# Fitting a nanobody to a sulfatase-modifying factor-like domain

The surface this nanobody covers is a patchwork of loops, short helices and strands, with aromatic rings among acidic and basic side chains. It belongs to a bacterial sulfatase-modifying factor enzyme-like domain-containing protein.

Target sequence: MNLIEYIKENMILIPQGNEIIRDFVDPVKWLSSDYKMSAPGTNKEKIMKQKLVEVQSFLLFKIPVTNELYNYVMEMDYDITTKNCPVVNVSWIDAVNFCNNLSEKLALEKCYILDSVSEKIIVDNAKNGFKLPTDAQWQYACRGRATGYRYGNIEEIAWFEQNSEKRVHEVKTREKNDFGLFDMIGNVWEWCFDLYDEERYGNYRIFRGGSFASEERACGATSRRKSFPEFRIDDLGFRIAKNNLEGIK

Starting nanobody: EVQLLESGGGEVQPGGSLRLSCAASGFTFSEKAMSWYRQAPGKQREWVSVISWSGATYYAESVKGRFTISRDNAKNTLYLQMSSLRAEDTAVYYCVRDVAGAGGVDDDGLLYWGQGTLVTVKP

Backbone model:
């Protein structure tokens, strides 16, 4: 594999813009009825906090990290028949380690540091290596210039429960959004960097987008889940991002 | 109509065991991820465990090694075997159908909830 050319070919410049985070936009038909199924006594008292975030321009991988790329960088064996499918059963920690290993292989500065005293992963956003997208970066990029829950017809843009035959599919086999990104909705859930809510959930990290196993209503730009950083499951993977810095094109 | 009916809650001494059951109807049970959540008095709800449609199981750190999630697809029933119970396990336990596929935690919007069953671990 020519790693440098592979990465350059698959990185997309995402323009500067704004995004509203914790946006649980209720698509008229799909989400309003589902709110009736929330836990007894909690949904009427829940306050949906929204935060406007300015998203600086950055680079985002146009596909989820595939088995081919993941196992090449991590120097592991894998089933070659799955080489163009998203890697799954990877934790948030695995994804962070992947980012650092990829950065090192490309002679870039690692963004993530494990503090052995606190056992916490610290990010240095001034470094030029690879990292997970932030929650805001992911959501903004997923929408592209669309304003709704999805950037297209779900059957055309996503692999989800109804059309996936309950399996992951090769990347780039559904329609891209207007930024040129594939599989942002469906196929696999994707880890983001952010803590979900440190006060309420501690070290839980965010994942987005829905998967091949998701019902239609879970497959949208504002769908958000969380789990602990060691969590692994068969429909959760990630994609990588990079700061838009001079000399990185 | 999705229905999730929990049972098996009750009072138990510290170190004891309980088995919770959840009878599910109104959907194809074998095709869905199923979860347990809990909410202690005055606390926010907390994810406990998930079992995927393929049978893979995952646990919150606070219960790992003590709780076992399982499912019987022929009976449309979800189980939670709880052992080595502690006072901090006192909570209402909820059976949850997940629409997302993946395990993990959502506050409200992608879950179908049962009514809950109370587990009390005596001080």
């Amino acid at each position: 594999m020519n790693l440098i050319e592979y990465i350059k070919e698959n990185m997309i410049l995402i323009p500067q813009g704004n995004e509203i985070i914790r946006d649980f936009v209720d698509p008229v038909k799909w989400l309003s009825s589902d709110y009736k199924m929330s836990a007894p006594g909690t949904n009427k008292e829940k306050i949906m906090k929204q935060k406007l975030v300015e998203v600086q321009s950055f680079l985002l991988f146009k596909i989820p990290v595939t088995n081919e790329l993941y196992n090449y960088v991590m120097e592991m064996d894998y089933d070659i028949t799955t080489k163009n499918c998203p890697v799954v059963n990877v934790s948030w920690i695995d994804a962070v380690n992947f980012c650092n290993n990829l950065s090192e292989k490309l002679a870039l500065e690692k963004c993530y540091i494990l503090d052995s005293v606190s056992e916490k992963i610290i990010v240095d956003n001034a470094k030029n290596g690879f990292k997970l997208p932030t929650d805001a970066q992911w959501q903004y990029a997923c929408r592209g210039r669309a304003t709704g829950y999805r950037y297209g017809n779900i059957e055309e843009i996503a692999w989800f429960e109804q059309n996936s035959e309950k399996r992951v599919h090769e990347v780039k086999t559904r329609e891209k959004n207007d930024f040129g990104l594939f599989d942002m909705i469906g196929n696999v859930w994707e880890w983001c960097f952010d803590l979900y809510d440190e006060e309420r959930y501690g070290n839980y990290r965010i994942f987005r987008g829905g998967s091949f196993a998701s019902e239609e209503r879970a497959c949208g730009a504002t769908s958000r889940r969380k789990s602990f950083p060691e969590f692994r499951i068969d429909d959760l993977g990630f994609r990588i991002a990079k700061n838009n810095l001079e000399g990185i094109k | 109509e999705v229905q999730l009916l929990e049972s098996g809650g009750g009072e138990v001494q510290p170190g004891g065991s309980l088995r919770l059951s959840c009878a599910a109807s109104g959907f194809t049970f074998s095709e869905k991820a199923m979860s347990w959540y809990r909410q202690a008095p005055g606390k926010q709800r907390e994810w406990v465990s998930v079992i995927s449609w393929s049978g893979a199981t995952y646990y919150a750190e606070s219960v790992k090694g003590r709780f076992t999630i399982s499912r019987d697809n022929a009976k449309n029933t979800l189980y939670l075997q709880m052992s080595s119970l502690r006072a901090e396990d006192t909570a209402v336990y909820y059976c949850v159908r997940d629409v997302a596929g993946a395990g993990g935690v959502d506050d409200d919007g992608l879950l179908y909830w049962g009514q809950g069953t109370l587990v009390t671990v005596k001080p």

Every structure here is predicted, and every effect reflects a model's rating of the interface rather than a measurement. Each design is built on and compared with the baseline, the best sequence so far. Numbering is sequential along each chain, without an antibody scheme, and all substitutions are in the nanobody.

## The middle of CDR3

Ala102→Glu with Val105→Pro is predicted to be harmful. Originally, Ala102 rests against the target's Trp189 and Phe207, while Val105 shares a backbone hydrogen bond with target Lys226. Glutamate may suit those rings poorly, and proline cannot donate a backbone hydrogen bond, but the model cannot place this variant reliably, so both explanations are tentative.

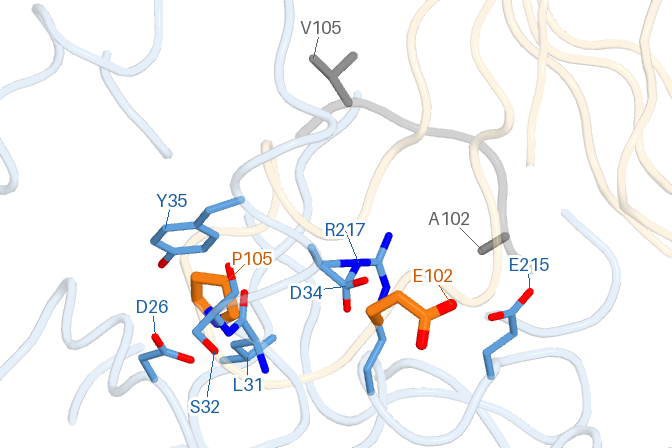
Ala102→Glu and Val105→Pro, laid onto the earlier pose near target Asp34, Tyr35 and Arg217, with old side chains gray, new ones orange and target residues blue. In every panel, a dashed line is a polar contact in that particular model; only those that persist from model to model count as bonds in the text.

## CDR2 and the target's aspartates

Ser52→Arg with Ala56→Ile scores far above the start and becomes the baseline. Neither original residue held a lasting contact. Arg52 now forms salt bridges with target Asp234 and Asp235, while Ile56 only grazes Asp234. A long, positive side chain reaching an acidic patch is the likelier explanation, though this design does not separate the substitutions.

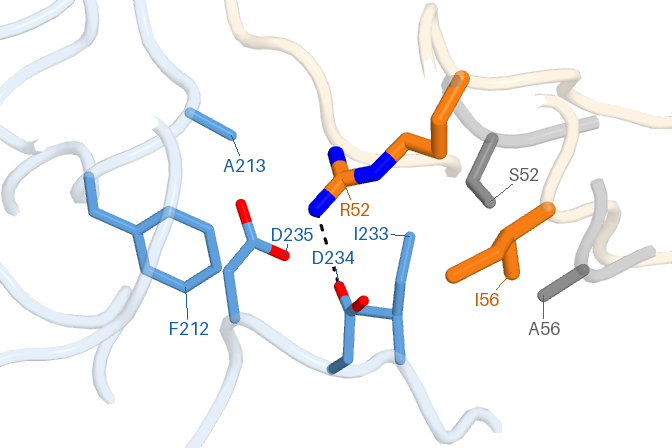
Ser52→Arg and Ala56→Ile beside target Ala213, Asp234 and Asp235.

## Along the CDR3 loop

Ala102→Glu, now alone, has a negative predicted effect. The alanine touched target Trp189 and hydrogen-bonded through its backbone to target Arg225. Glutamate does neither, merely brushing target Arg217 as the nanobody shifts. Its size or charge probably fits this spot badly.

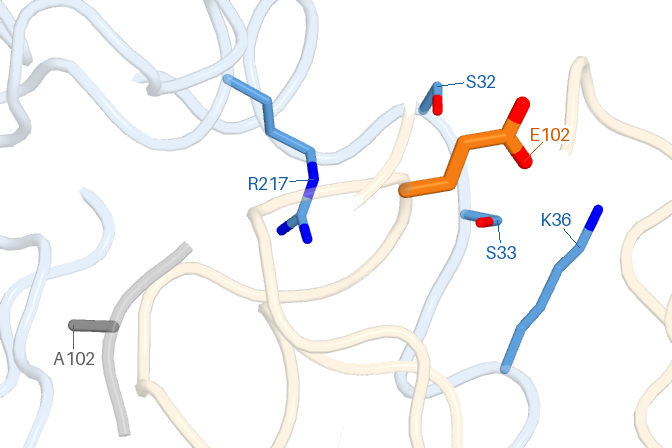
Ala102→Glu near target Ser33, Lys36 and Arg217, with the old binder laid onto the new pose.

Asp108→Ser is predicted to be harmless, scoring about level, and is not kept. Aspartate only skims target Trp30, Ile47 and Thr222, and serine only skims target Asp26, suggesting that little depends on this side chain.

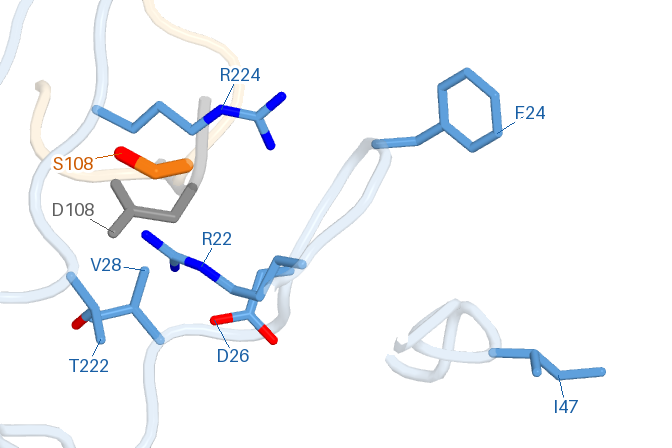
Asp108→Ser among target Asp26, Ile47 and Thr222.

Gly103→Ile makes the nanobody less likely to bind, by the model. Glycine's backbone hydrogen bond to target Arg225 disappears, as does the bond from nanobody Tyr37 to that arginine, and isoleucine finds no stable partner. The loop may need glycine's flexibility here.

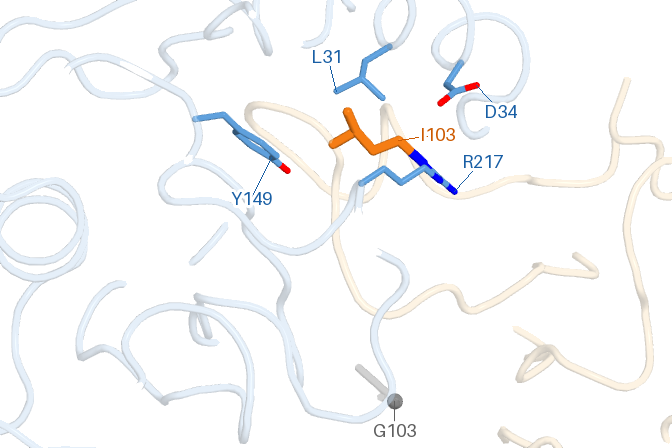
Gly103→Ile near target Leu31, Asp34 and Arg217, with the old binder laid onto the new pose.

## The flanks of CDR2 and CDR3

Tyr58→Trp with Leu110→Ala is predicted to be helpful, and both carry forward. Trp58 gives up tyrosine's hydrogen bonds to target Asp234 but still lies against it and Ile233. Ala110 loses leucine's contacts with target Trp30 and Ala218, and just reaches target Arg217. The broader ring may cover its patch better, but either substitution could be responsible.

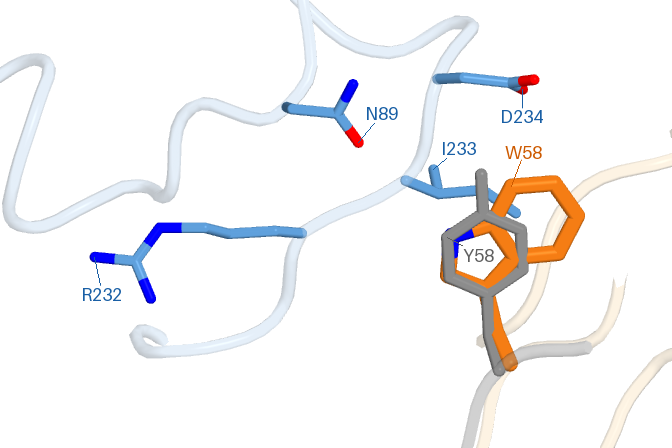
Tyr58→Trp beside target Ile233 and Asp234.

## Around the target's Arg225 and Ala213

Ala100→Asp scores far below the new baseline. Alanine nestled against target Trp189 and Arg225, its backbone bonded to target Ser214. Aspartate gains a salt bridge to Arg225, but the Ser214 bond goes, along with hydrogen bonds to Arg225 from nanobody Tyr37 and Gly104. The new charge pair apparently cannot repay the network it disrupts.

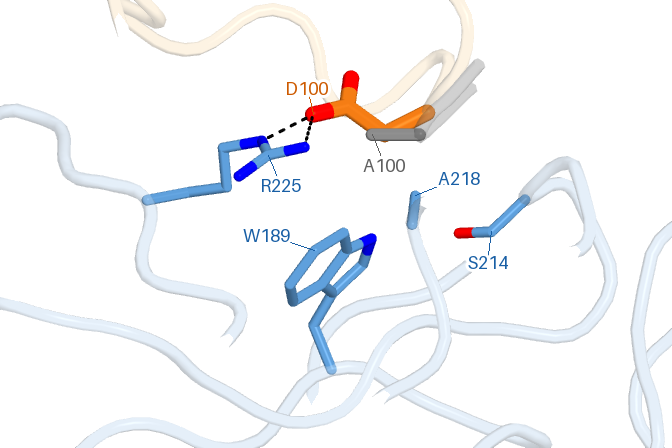
Ala100→Asp among target Trp189, Ser214 and Arg225.

For Trp53→Tyr with Gly103→His, the predicted effect is strongly negative. Tyr53 keeps contact with target Lys166 but loses Ala213. His103 trades the backbone bond to target Arg225 for contacts with Ser227 and Phe231. Nanobody Arg45 also ends up near the similarly charged target Arg200. Either substitution may contribute to the drop.

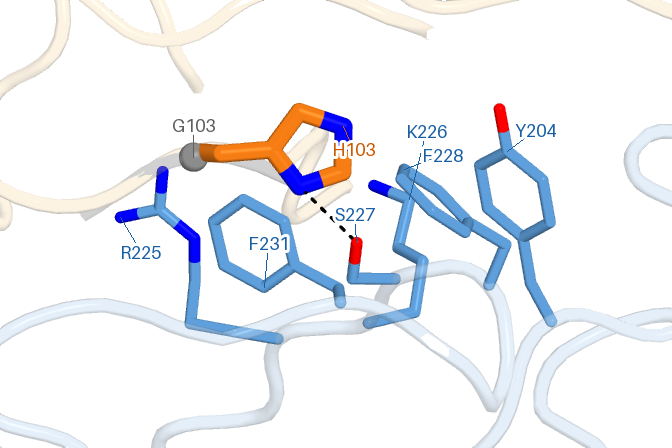
Gly103→His near target Arg225, Ser227 and Phe231.

Arg52→Asn leaves the nanobody far less likely to bind, by the model. The shorter, neutral asparagine hardly reaches target Asp234, the salt bridges vanish, and the nanobody moves on the surface. This supports Arg52 as a main source of the earlier gain.

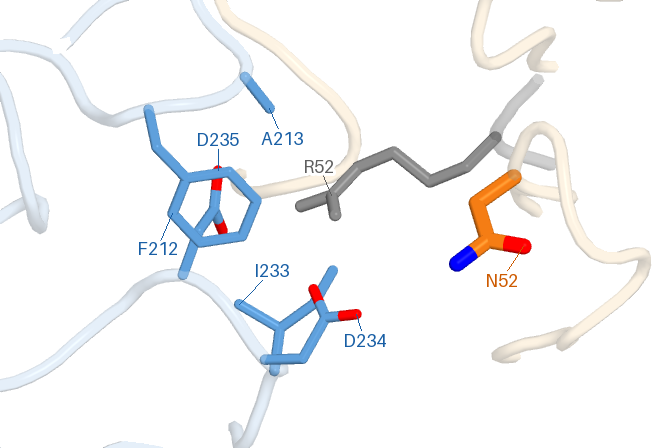
Arg52→Asn facing target Ala213, Asp234 and Asp235.

## Backbone pairing and ring contacts

Val99→Thr with Val105→Pro scores below the baseline. Threonine, similar in shape to valine, preserves the contacts with target Glu215 and Arg217. Proline loses the backbone bond to target Lys226 and the contact with Tyr201, settling against Tyr204 and Ser227 instead. That makes it the likelier cause, though it is never tested alone.

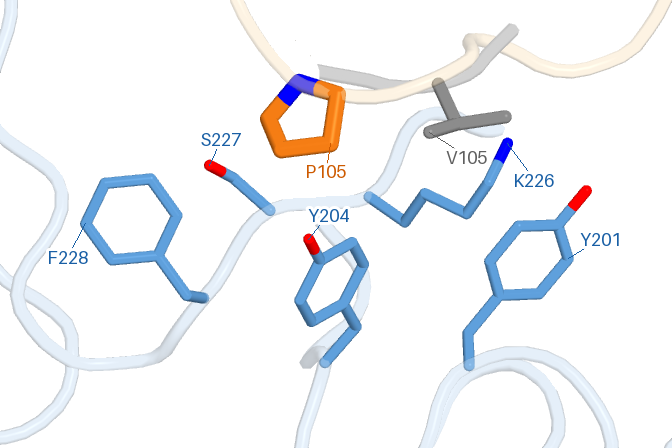
Val105→Pro beside target Tyr201, Tyr204, Lys226 and Ser227.

Trp53→Ile is predicted to be very harmful. Like tyrosine before it, isoleucine touches target Lys166 but misses Ala213. Tryptophan's wide ring system seems necessary to span the gap between them.

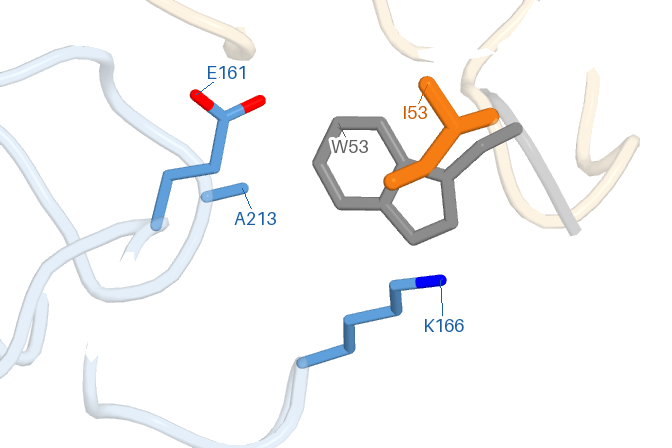
Trp53→Ile near target Glu161, Lys166 and Ala213.

## From the middle of CDR3 to its end

Ala102→Ile with Tyr112→Lys has a negative predicted effect. Isoleucine adds contacts with target Phe207, Ile233 and Asp235, but the pose changes and nanobody Tyr37, Asp98 and Gly104 lose their bonds to target Arg225. Lysine, meanwhile, drops tyrosine's contacts with target Met37 and Arg217. Crowding at 102, the missing ring at 112, or both could explain the result.

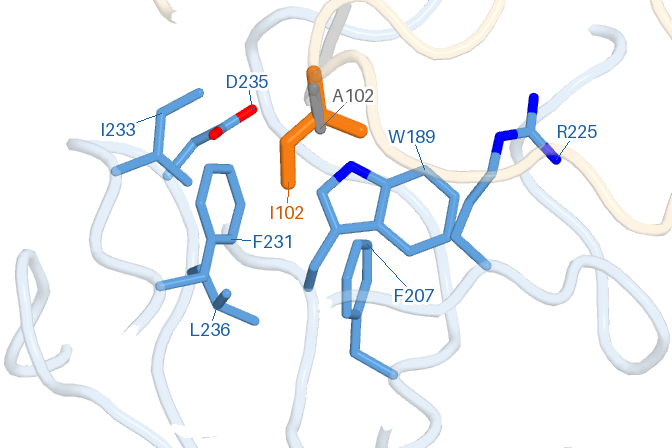
Ala102→Ile among target Trp189, Phe207, Arg225 and Ile233.

Gly104→Leu with Ala110→Gln scores below the baseline. Leucine abandons glycine's bond to target Arg225 and takes over the backbone pairing with target Lys226 from nanobody Val105. Glutamine adds a hydrogen bond to target Ser223. The loop may have slipped out of register, although neither substitution is isolated.

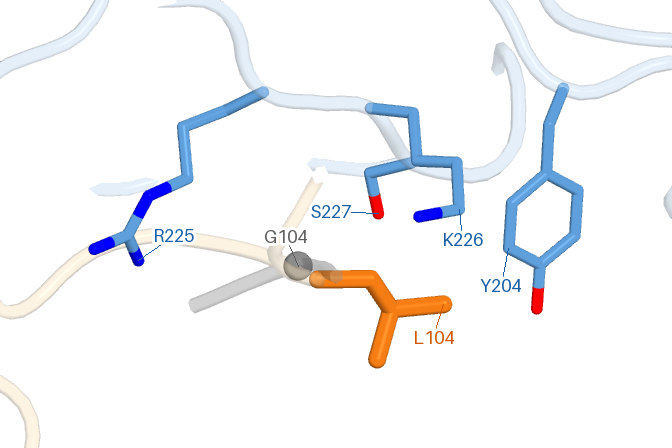
Gly104→Leu beside target Tyr204, Arg225 and Lys226.

Leu111→Tyr makes the nanobody more likely to bind, by the model, and is kept. Leucine made only glancing contact with target Met37 and Arg225. Tyrosine hydrogen-bonds to Arg225, and nanobody Tyr112 now leans on target Arg217. The longer, hydroxyl-tipped side chain plausibly joins the network around Arg225 without displacing other partners.

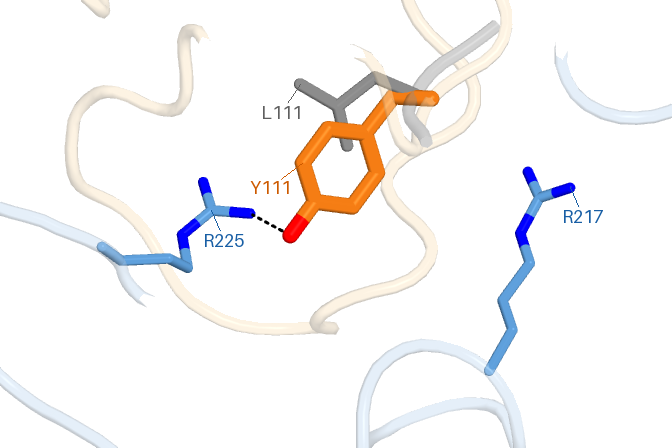
Leu111→Tyr with target Arg217 and Arg225.

## The whole interface

The best design carries Ser52→Arg, Ala56→Ile, Tyr58→Trp, Leu110→Ala and Leu111→Tyr. It scores far above the start, with a confidently predicted interface.

Final nanobody: EVQLLESGGGEVQPGGSLRLSCAASGFTFSEKAMSWYRQAPGKQREWVSVIRWSGITWYAESVKGRFTISRDNAKNTLYLQMSSLRAEDTAVYYCVRDVAGAGGVDDDGAYYWGQGTLVTVKP

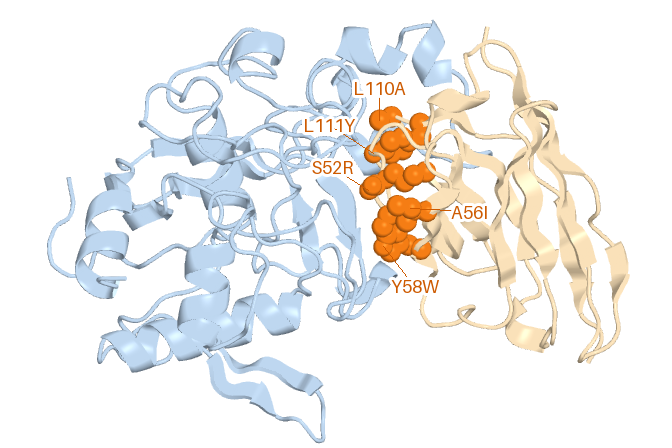
The final complex, with the target pale blue, the nanobody pale orange and side chains that differ from the start as orange spheres.

In CDR2, the predictions favor arginine at 52 for the target's Asp234 and Asp235, and tryptophan at 53 across its Lys166 and Ala213. Tryptophan at 58 is supported only in combination with alanine at 110. Nanobody Lys32 and Arg97 pair with target Glu215, though neither is varied.

In CDR3, they favor surrounding target Arg225 with Asp98, a tyrosine at 111, and small residues at 100 and 102 to 104, while Val105 pairs its backbone with target Lys226. Position 108 accepts aspartate or serine. The changes to avoid are smaller side chains at 52 or 53, bulk or negative charge in the small-residue stretch, and probably proline at 105. Even a new salt bridge can score poorly when existing hydrogen bonds are lost to make it.